Designing an antibody Fv against a bacterial STAS domain-containing protein

Target sequence: MGHFQVDIQFADDVAIFKTSGYINDLGGEKIEKQCEDVLREGYRKVIINLSDSPIINSIGISILIGIVDRINKAEGNVFFTNVTNSNSRVFDFMGLSKYAPIFRTVEDAVRHVSGQA

Starting Fv, with VH and VL each numbered sequentially: VH: QVQLVQSGGGVVQPGRSLKLSCLASGYNFDDYAMNWVKQRPGRGLEWIGRISSNGRLIHYNQDFKDRFTISRDKSKNTLYLQMNSLRPEDTAVYYCARLDLFYLFDWGQGTLVTVSS VL: DIQMTQSPSTLSASVGDRVTITCKASENIYDVLSWYQQKPGKAPKLLIYGASTLQTGVPSRFSGSGSGTDFTLTISSLQPDDFATYYCGQGMRPPGTFGQGTKVEVK

The two are predicted to dock like this:
Amino acid sequence: MGHFQVDIQFADDVAIFKTSGYINDLGGEKIEKQCEDVLREGYRKVIINLSDSPIINSIGISILIGIVDRINKAEGNVFFTNVTNSNSRVFDFMGLSKYAPIFRTVEDAVRHVSGQA
Amino acid sequence: QVQLVQSGGGVVQPGRSLKLSCLASGYNFDDYAMNWVKQRPGRGLEWIGRISSNGRLIHYNQDFKDRFTISRDKSKNTLYLQMNSLRPEDTAVYYCARLDLFYLFDWGQGTLVTVSS
Amino acid sequence: DIQMTQSPSTLSASVGDRVTITCKASENIYDVLSWYQQKPGKAPKLLIYGASTLQTGVPSRFSGSGSGTDFTLTISSLQPDDFATYYCGQGMRPPGTFGQGTKVEVK
């Protein structure tokens, strides 16, 4: 058991990924695949809910940076939610939070996106 | 207070077209996705489709995809349902509804469409 | 597609009765479940969202519970205004889907 999973929900024009499990190279690649799928369907706003993925290794971080870059280049935006304090510090150190803002909850992120005209 | 005022229904012959309207007030129309829901006489609720707040993403129930088109006009605060090639089974009350997150918070009063020879 | 199944289809009850309606989803929908009330000739009205959160203006005799695939709507003491048809629904993944409805009628 312990399989990495990405569950997907849609609110308005936002795709919401809830990841479960360890974000390493394999987990990161599954997130990346989902991002490509929703981009193909026309989504440009992606929320990544990390409530069930508290552990992310350095390869996983690198993949997340690549995902944010890929979506930003498609004129989209990425947001993270439910990030642990330790992961938040890593995101800040790596400069990731500058390009992909962190919100406490999915609801906060969705409200921010809807209210940002 | 949120109001969704519907219009455009009536009695039509098979093969004809109708365009239903849903005028929104009491909230910022541009901030929310909108849905159409069908209810045949004496039957349950059937989802037709939804359109994102910016109008760029539209999802349809496969049963309606070929004949129904959802659109919105931000300048008129109005949601539309274009129904083509109408059939007797399209006889129903059609509701518009405002989507917030995943839920239909506000509903229009419904518009009756009757398709008969 | 996520299928929503309600039970029972029809329920006969008297004022003051405790009424329970169940809704089962064909796959995990977490707590992303809504309940709607519809009276004859009227539009549906949102009662409960997020499985258990009452919409503004909904009387406290209504409550919702459950998560995953099994959900329940409860009316603790049925009132005359509560005779109606009730629907569960999910909108987290297109296509949105509704249960077939539960008609609560006077005994």

All structures and binding outcomes here are computed predictions, not measurements.

Trial 1. The changes are VH H59→Q and VL R93→Y. H59 hydrogen-bonds to and packs against target Y43, while R93 rests on target I8. With both, the predicted hold on the target loosens sharply. The variant has no reliable pose, and either change could be responsible.

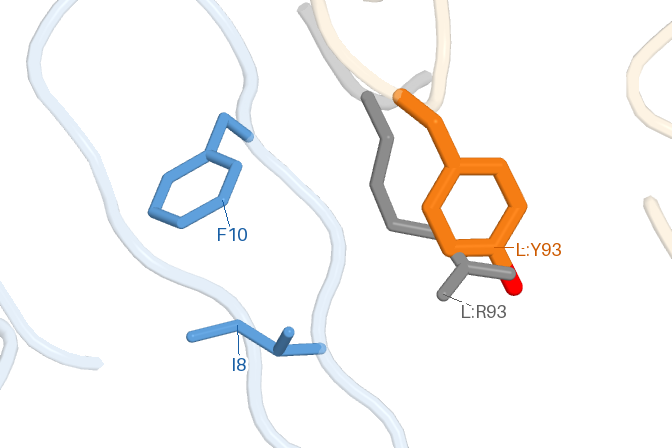
VL R93→Y is overlaid on the earlier pose near target I8 and F10, with the old side chain gray, the new one orange and target residues blue. These views use one predicted model apiece and draw its polar contacts as dashes; only those that persist from model to model count as bonds in the text.

Trial 2. VH F102→Y adds a hydroxyl to a ring that lies against target Q9, F10, A11 and I16. The predicted binding verdict is much worse. No dependable pose emerges; this largely nonpolar patch probably cannot accommodate the extra polar group.

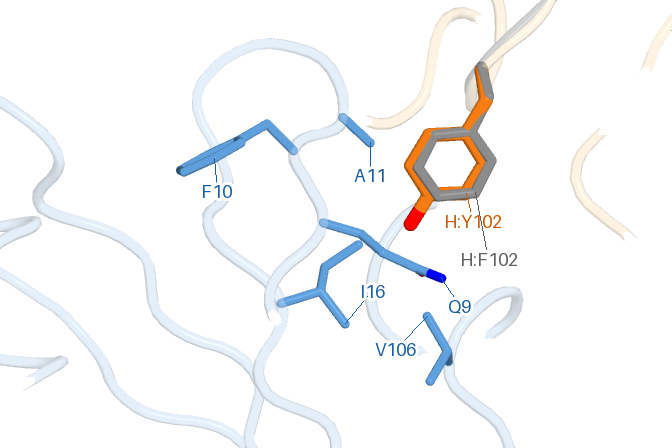
VH F102→Y is overlaid on the earlier pose beside target Q9, F10, A11 and I16.

Trial 3. VH R50→W, N54→R and H59→I come together. R50 grazes target F10, A11, D12 and Y43, N54 hydrogen-bonds to target D13, and H59 to target Y43. If these changes are made, binding is predicted to be far poorer. The pose becomes uncertain. Lost hydrogen bonds or added bulk could explain it.

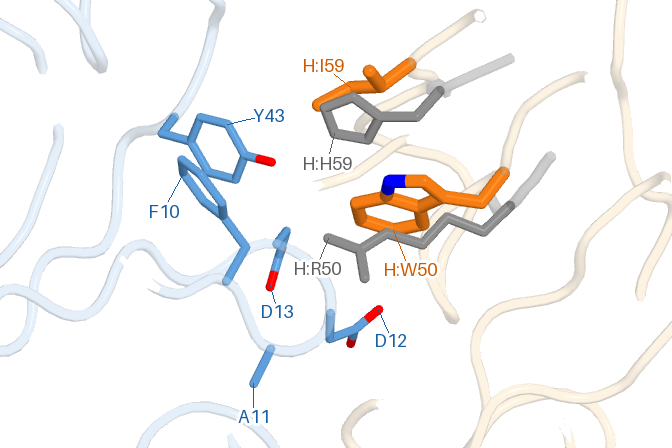
VH R50→W and H59→I are shown with target F10, D12, D13 and Y43.

Trial 4. The changes are VH S52→N, S53→G and L101→M. S52 sits against target D13, S53 hydrogen-bonds to target D12 through both backbone and side chain, and L101 meets target V110. This binder is a much weaker predicted hit than the baseline. Its placement is unresolved. Glycine removes a bonding hydroxyl, though the other changes may also matter.

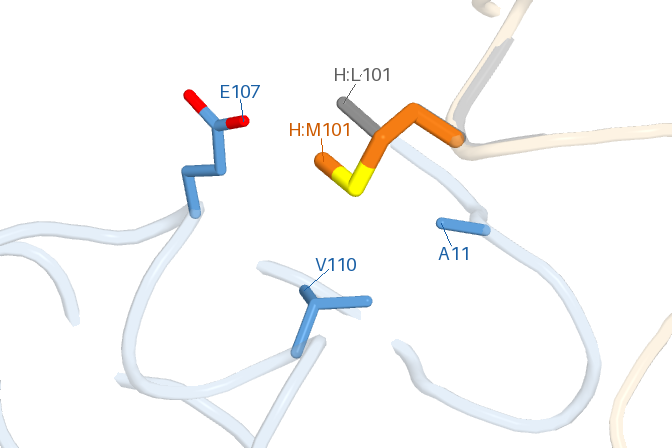
VH L101→M is overlaid on the earlier pose near target A11, E107 and V110.

Trial 5. VH L57→K replaces a leucine nestled against target D13, G42 and Y43. It yields a binder expected to grip far less firmly than the baseline. No trustworthy pose remains. Despite the nearby aspartate, this spot seems to prefer branched, nonpolar packing to a flexible positive charge.

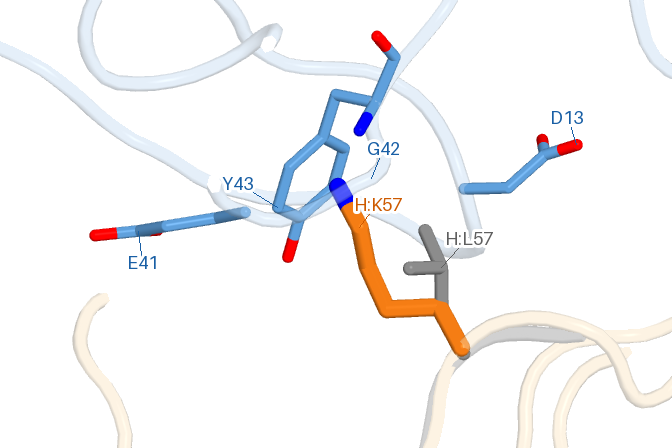
VH L57→K is overlaid on the earlier pose beside target D13, G42 and Y43.

Trial 6. VH A33→V accompanies VH R50→M. A33 packs against target D12, and R50 lightly touches the stretch from target F10 to D12, plus Y43. With this pair, the modelled hold loosens greatly. The pose is again unsettled. Valine may crowd D12, or removing a positive charge near it may be costly.

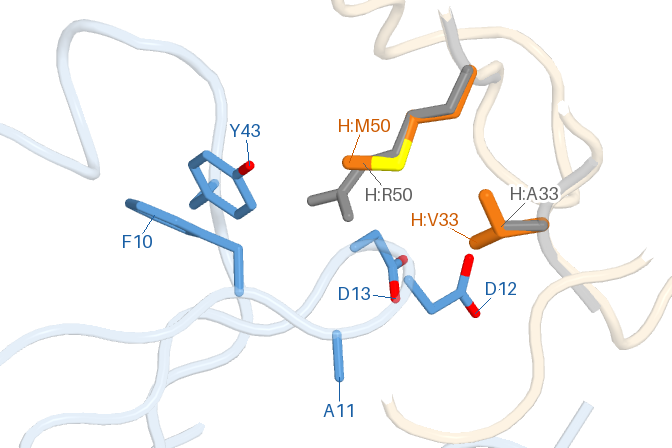
VH R50→M and A33→V are overlaid on the earlier pose near target F10, D12 and Y43.

Trial 7. VH D31→L replaces an aspartate that only brushes target D12 and S114. The computed binding verdict is an improvement, and this becomes the baseline. L31 packs against target Q116 and hydrogen-bonds to it through its own backbone. VH Y32 also gains contact with Q116, although VL R93 stops packing on target I8. The added contacts probably help, as may removing a negative charge near D12.

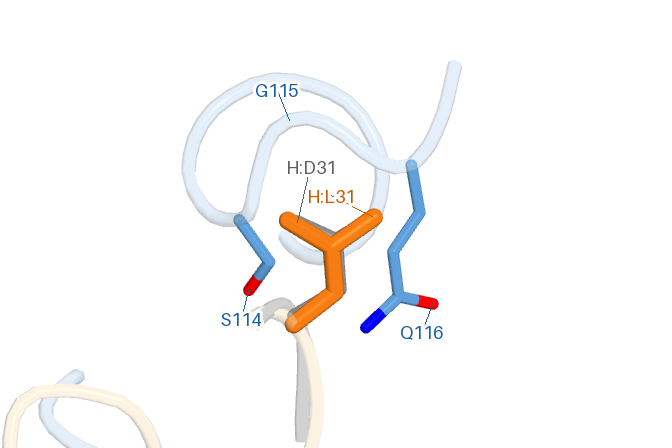
VH D31→L is shown with target S114, G115 and Q116.

Trial 8. VL P94→D replaces a proline lying against target F10. If it is made, binding is likely to be much poorer. No credible pose is found. Aspartate brings charge to an aromatic surface and gives up proline's backbone rigidity, both plausible costs.

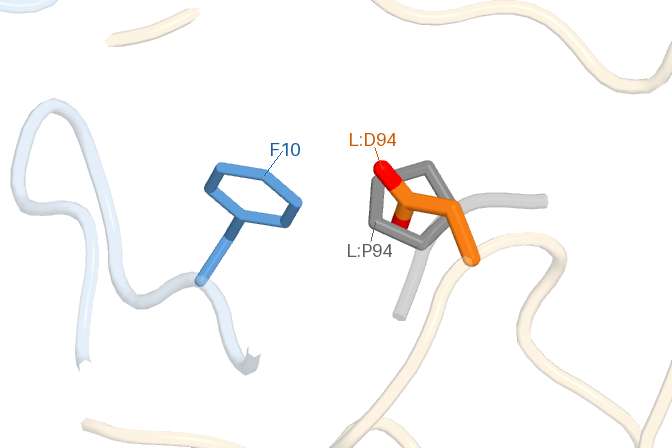
VL P94→D is shown with target F10.

Trial 9. VH L31→R alters the residue that packs against and hydrogen-bonds to target Q116. The binder is a weaker predicted hit than the baseline. R31 only skims target D12, R111, S114 and Q116, and VH Y32 loses its packing on Q116. Leucine outperforms both charged residues here, suggesting that nonpolar packing suits the position.

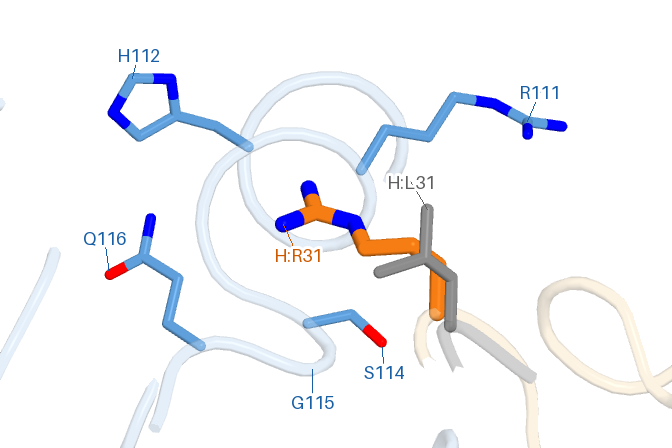
VH L31→R is shown near target R111, S114 and Q116.

Trial 10. The changes are VH F105→V, VL I29→L and VL V32→Y. The first two positions make no lasting target contact, and V32 just reaches target Q9. They yield a binder expected to grip more firmly, and all three enter the baseline. VL Y32 now packs against Q9, while V105 and L29 stay off the target. The larger ring is a plausible cause, but indirect help from the others cannot be excluded.

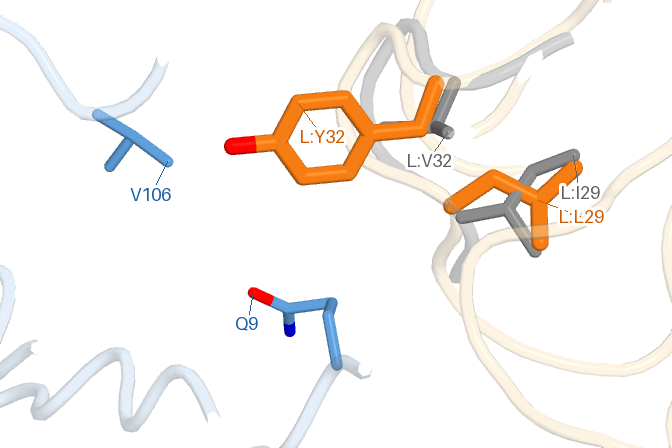
VL V32→Y and I29→L are shown with target Q9 and V106.

Trial 11. VL Y32→D replaces the ring resting on target Q9. With it, the predicted hold loosens markedly. D32 does hydrogen-bond to Q9, but that apparently cannot repay the lost packing and the cost of bringing a charge into the interface.

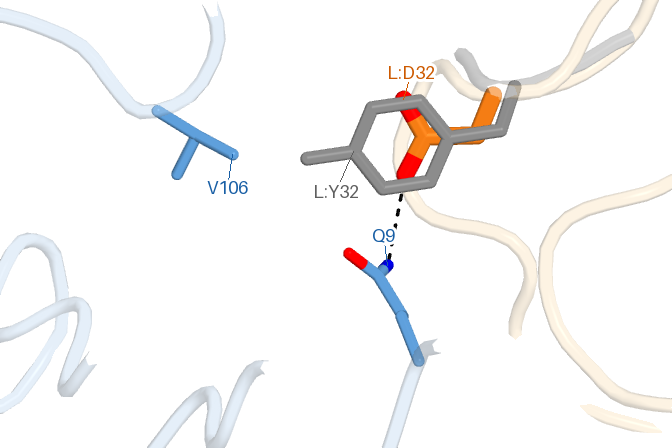
VL Y32→D is shown with target Q9 and V106.

Trial 12. VL Y30→R comes with VL M92→Y. Y30 hydrogen-bonds to target D7 and packs against D7 and K18; M92 packs against target Q9 and shares a backbone-to-backbone hydrogen bond with target F10. The computed binding verdict is far worse. R30 loses D7 and puts its positive charge against K18, while Y92 keeps the Q9 contact but lacks the bond to F10. Repulsion and lost hydrogen bonds may both contribute.

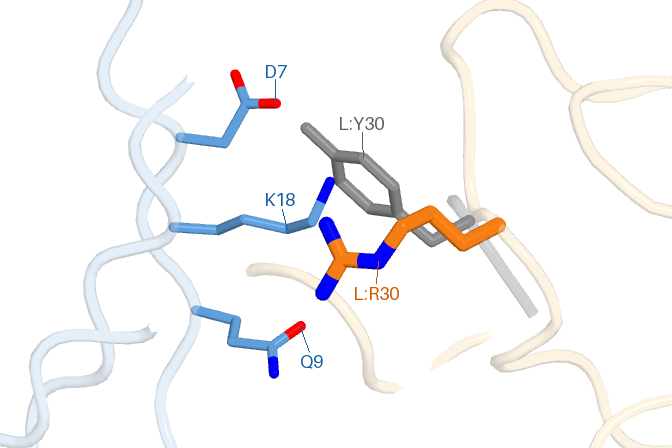
VL Y30→R is shown with target D7, Q9 and K18.

Trial 13. The changes are VL Y32→N, G91→V and R93→F. Y32 covers target Q9, G91 grazes target F10, and R93 at this stage hydrogen-bonds to the backbone of target I8. If all three are made, binding is expected to be far poorer. N32 hardly reaches Q9, V91 has no stable contact, and F93 packs on Q9 instead of bonding to I8. VH L101 gains target R111, but VH F102 loses Q9 and F10, suggesting disruption beyond the changed positions.

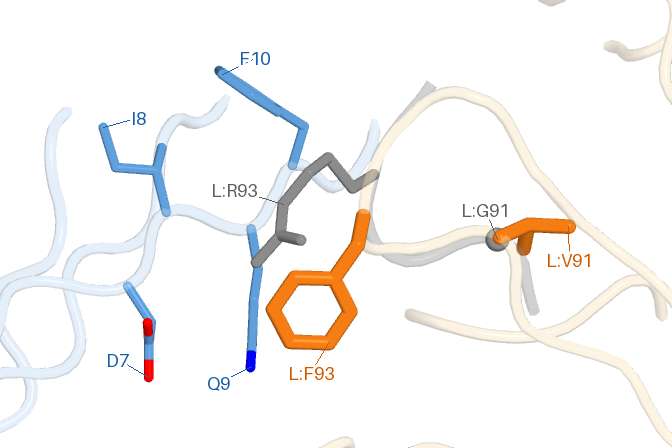
VL R93→F and G91→V are shown with target D7, I8, Q9 and F10.

Trial 14. VH Y32→T, VH H59→F and VL M92→F are combined. The old residues respectively pack on target Q116, hydrogen-bond to target Y43, and engage target Q9 and F10. This binder is a far weaker predicted hit than the baseline. It cannot be placed reliably. Phenylalanine lacks histidine's bonding nitrogens, but three contact sites change at once, so the cause stays open.

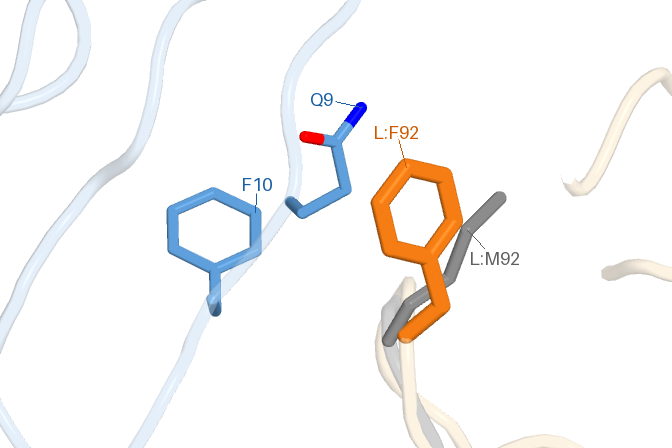
VL M92→F is overlaid on the earlier pose beside target Q9 and F10.

Trial 15. VL G96→A adds a methyl group at a position with no persistent target contact. It yields a binder predicted to grip about as firmly, and the baseline keeps glycine. A96 also stays clear of the target, which may explain the tolerance. VL Y30 loses its packing on target D7 without evident cost.

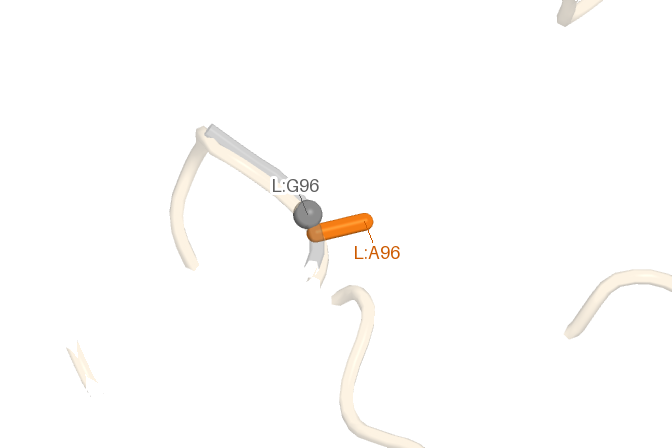
VL G96→A is shown, with no target residue close enough to draw.

Trial 16. VH A33→G accompanies VH L57→I. A33 packs against target D12, and L57 against target D13, G42 and Y43. With this pair, the predicted hold tightens, and both changes are kept. G33 makes a backbone hydrogen bond to D12, and VH S52 gains packing there. I57 retains D13 and Y43 but not G42. Removing the methyl may let D12 approach the backbone, though neither change is tested alone.

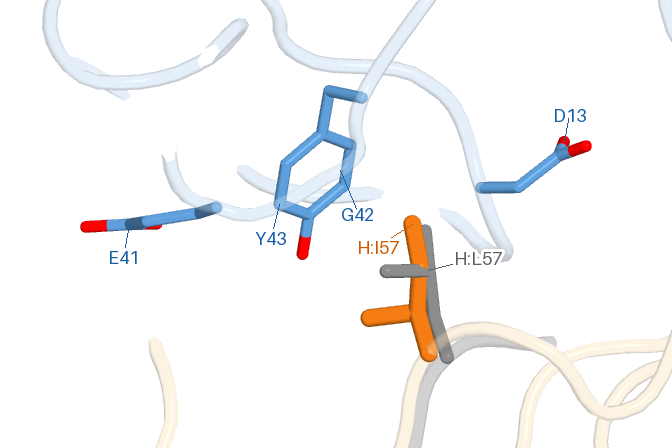
VH L57→I is shown with target D13, G42 and Y43.

The best design overall comes from trial 16 and is predicted to bind far better than the start, with a confidently modelled interface. It carries VH D31→L, A33→G, L57→I and F105→V, plus VL I29→L and V32→Y.

Final sequence: VH: QVQLVQSGGGVVQPGRSLKLSCLASGYNFDLYGMNWVKQRPGRGLEWIGRISSNGRIIHYNQDFKDRFTISRDKSKNTLYLQMNSLRPEDTAVYYCARLDLFYLVDWGQGTLVTVSS VL: DIQMTQSPSTLSASVGDRVTITCKASENLYDYLSWYQQKPGKAPKLLIYGASTLQTGVPSRFSGSGSGTDFTLTISSLQPDDFATYYCGQGMRPPGTFGQGTKVEVK

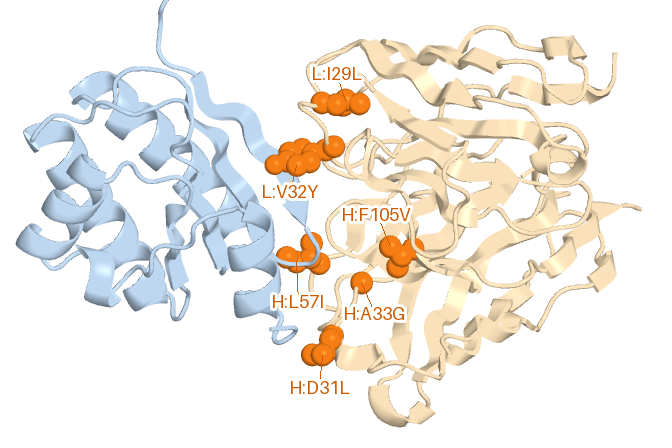
The whole final complex has the target in pale blue, the binder in pale orange and side chains that differ from the start as orange spheres.

The predictions favor a binder that follows the target's strand and loop from D7 to D13. Along the strand, they favor phenylalanine at VH 102 over target Q9 to A11 and I16, proline at VL 94 against target F10, and tyrosines at VL 30 and 32 against target D7 and Q9. VL R93 bonds to the backbone of target I8, and VL M92 and VH R50 to that of F10.

At the acidic loop, the favored design offers small or polar hydrogen-bonding partners: VH G33 and S53 for target D12, and VH N54 for D13. Beside them, a branched nonpolar residue at VH 57 and the bonding histidine at VH 59 hold target Y43. Near the target's C-terminus, VH L31 and Y32 engage Q116, VH L101 packs on V110, and VH D100 forms a salt bridge with R111.

The clearest things to avoid, from single changes, are a hydroxyl on VH F102 and the charges tried at VH 31, VH 57, VL 32 and VL 94. Combined changes argue more tentatively against positive charge beside target K18, extra bulk at VH 33, and giving up the hydrogen bonds to target D12, D13 and Y43.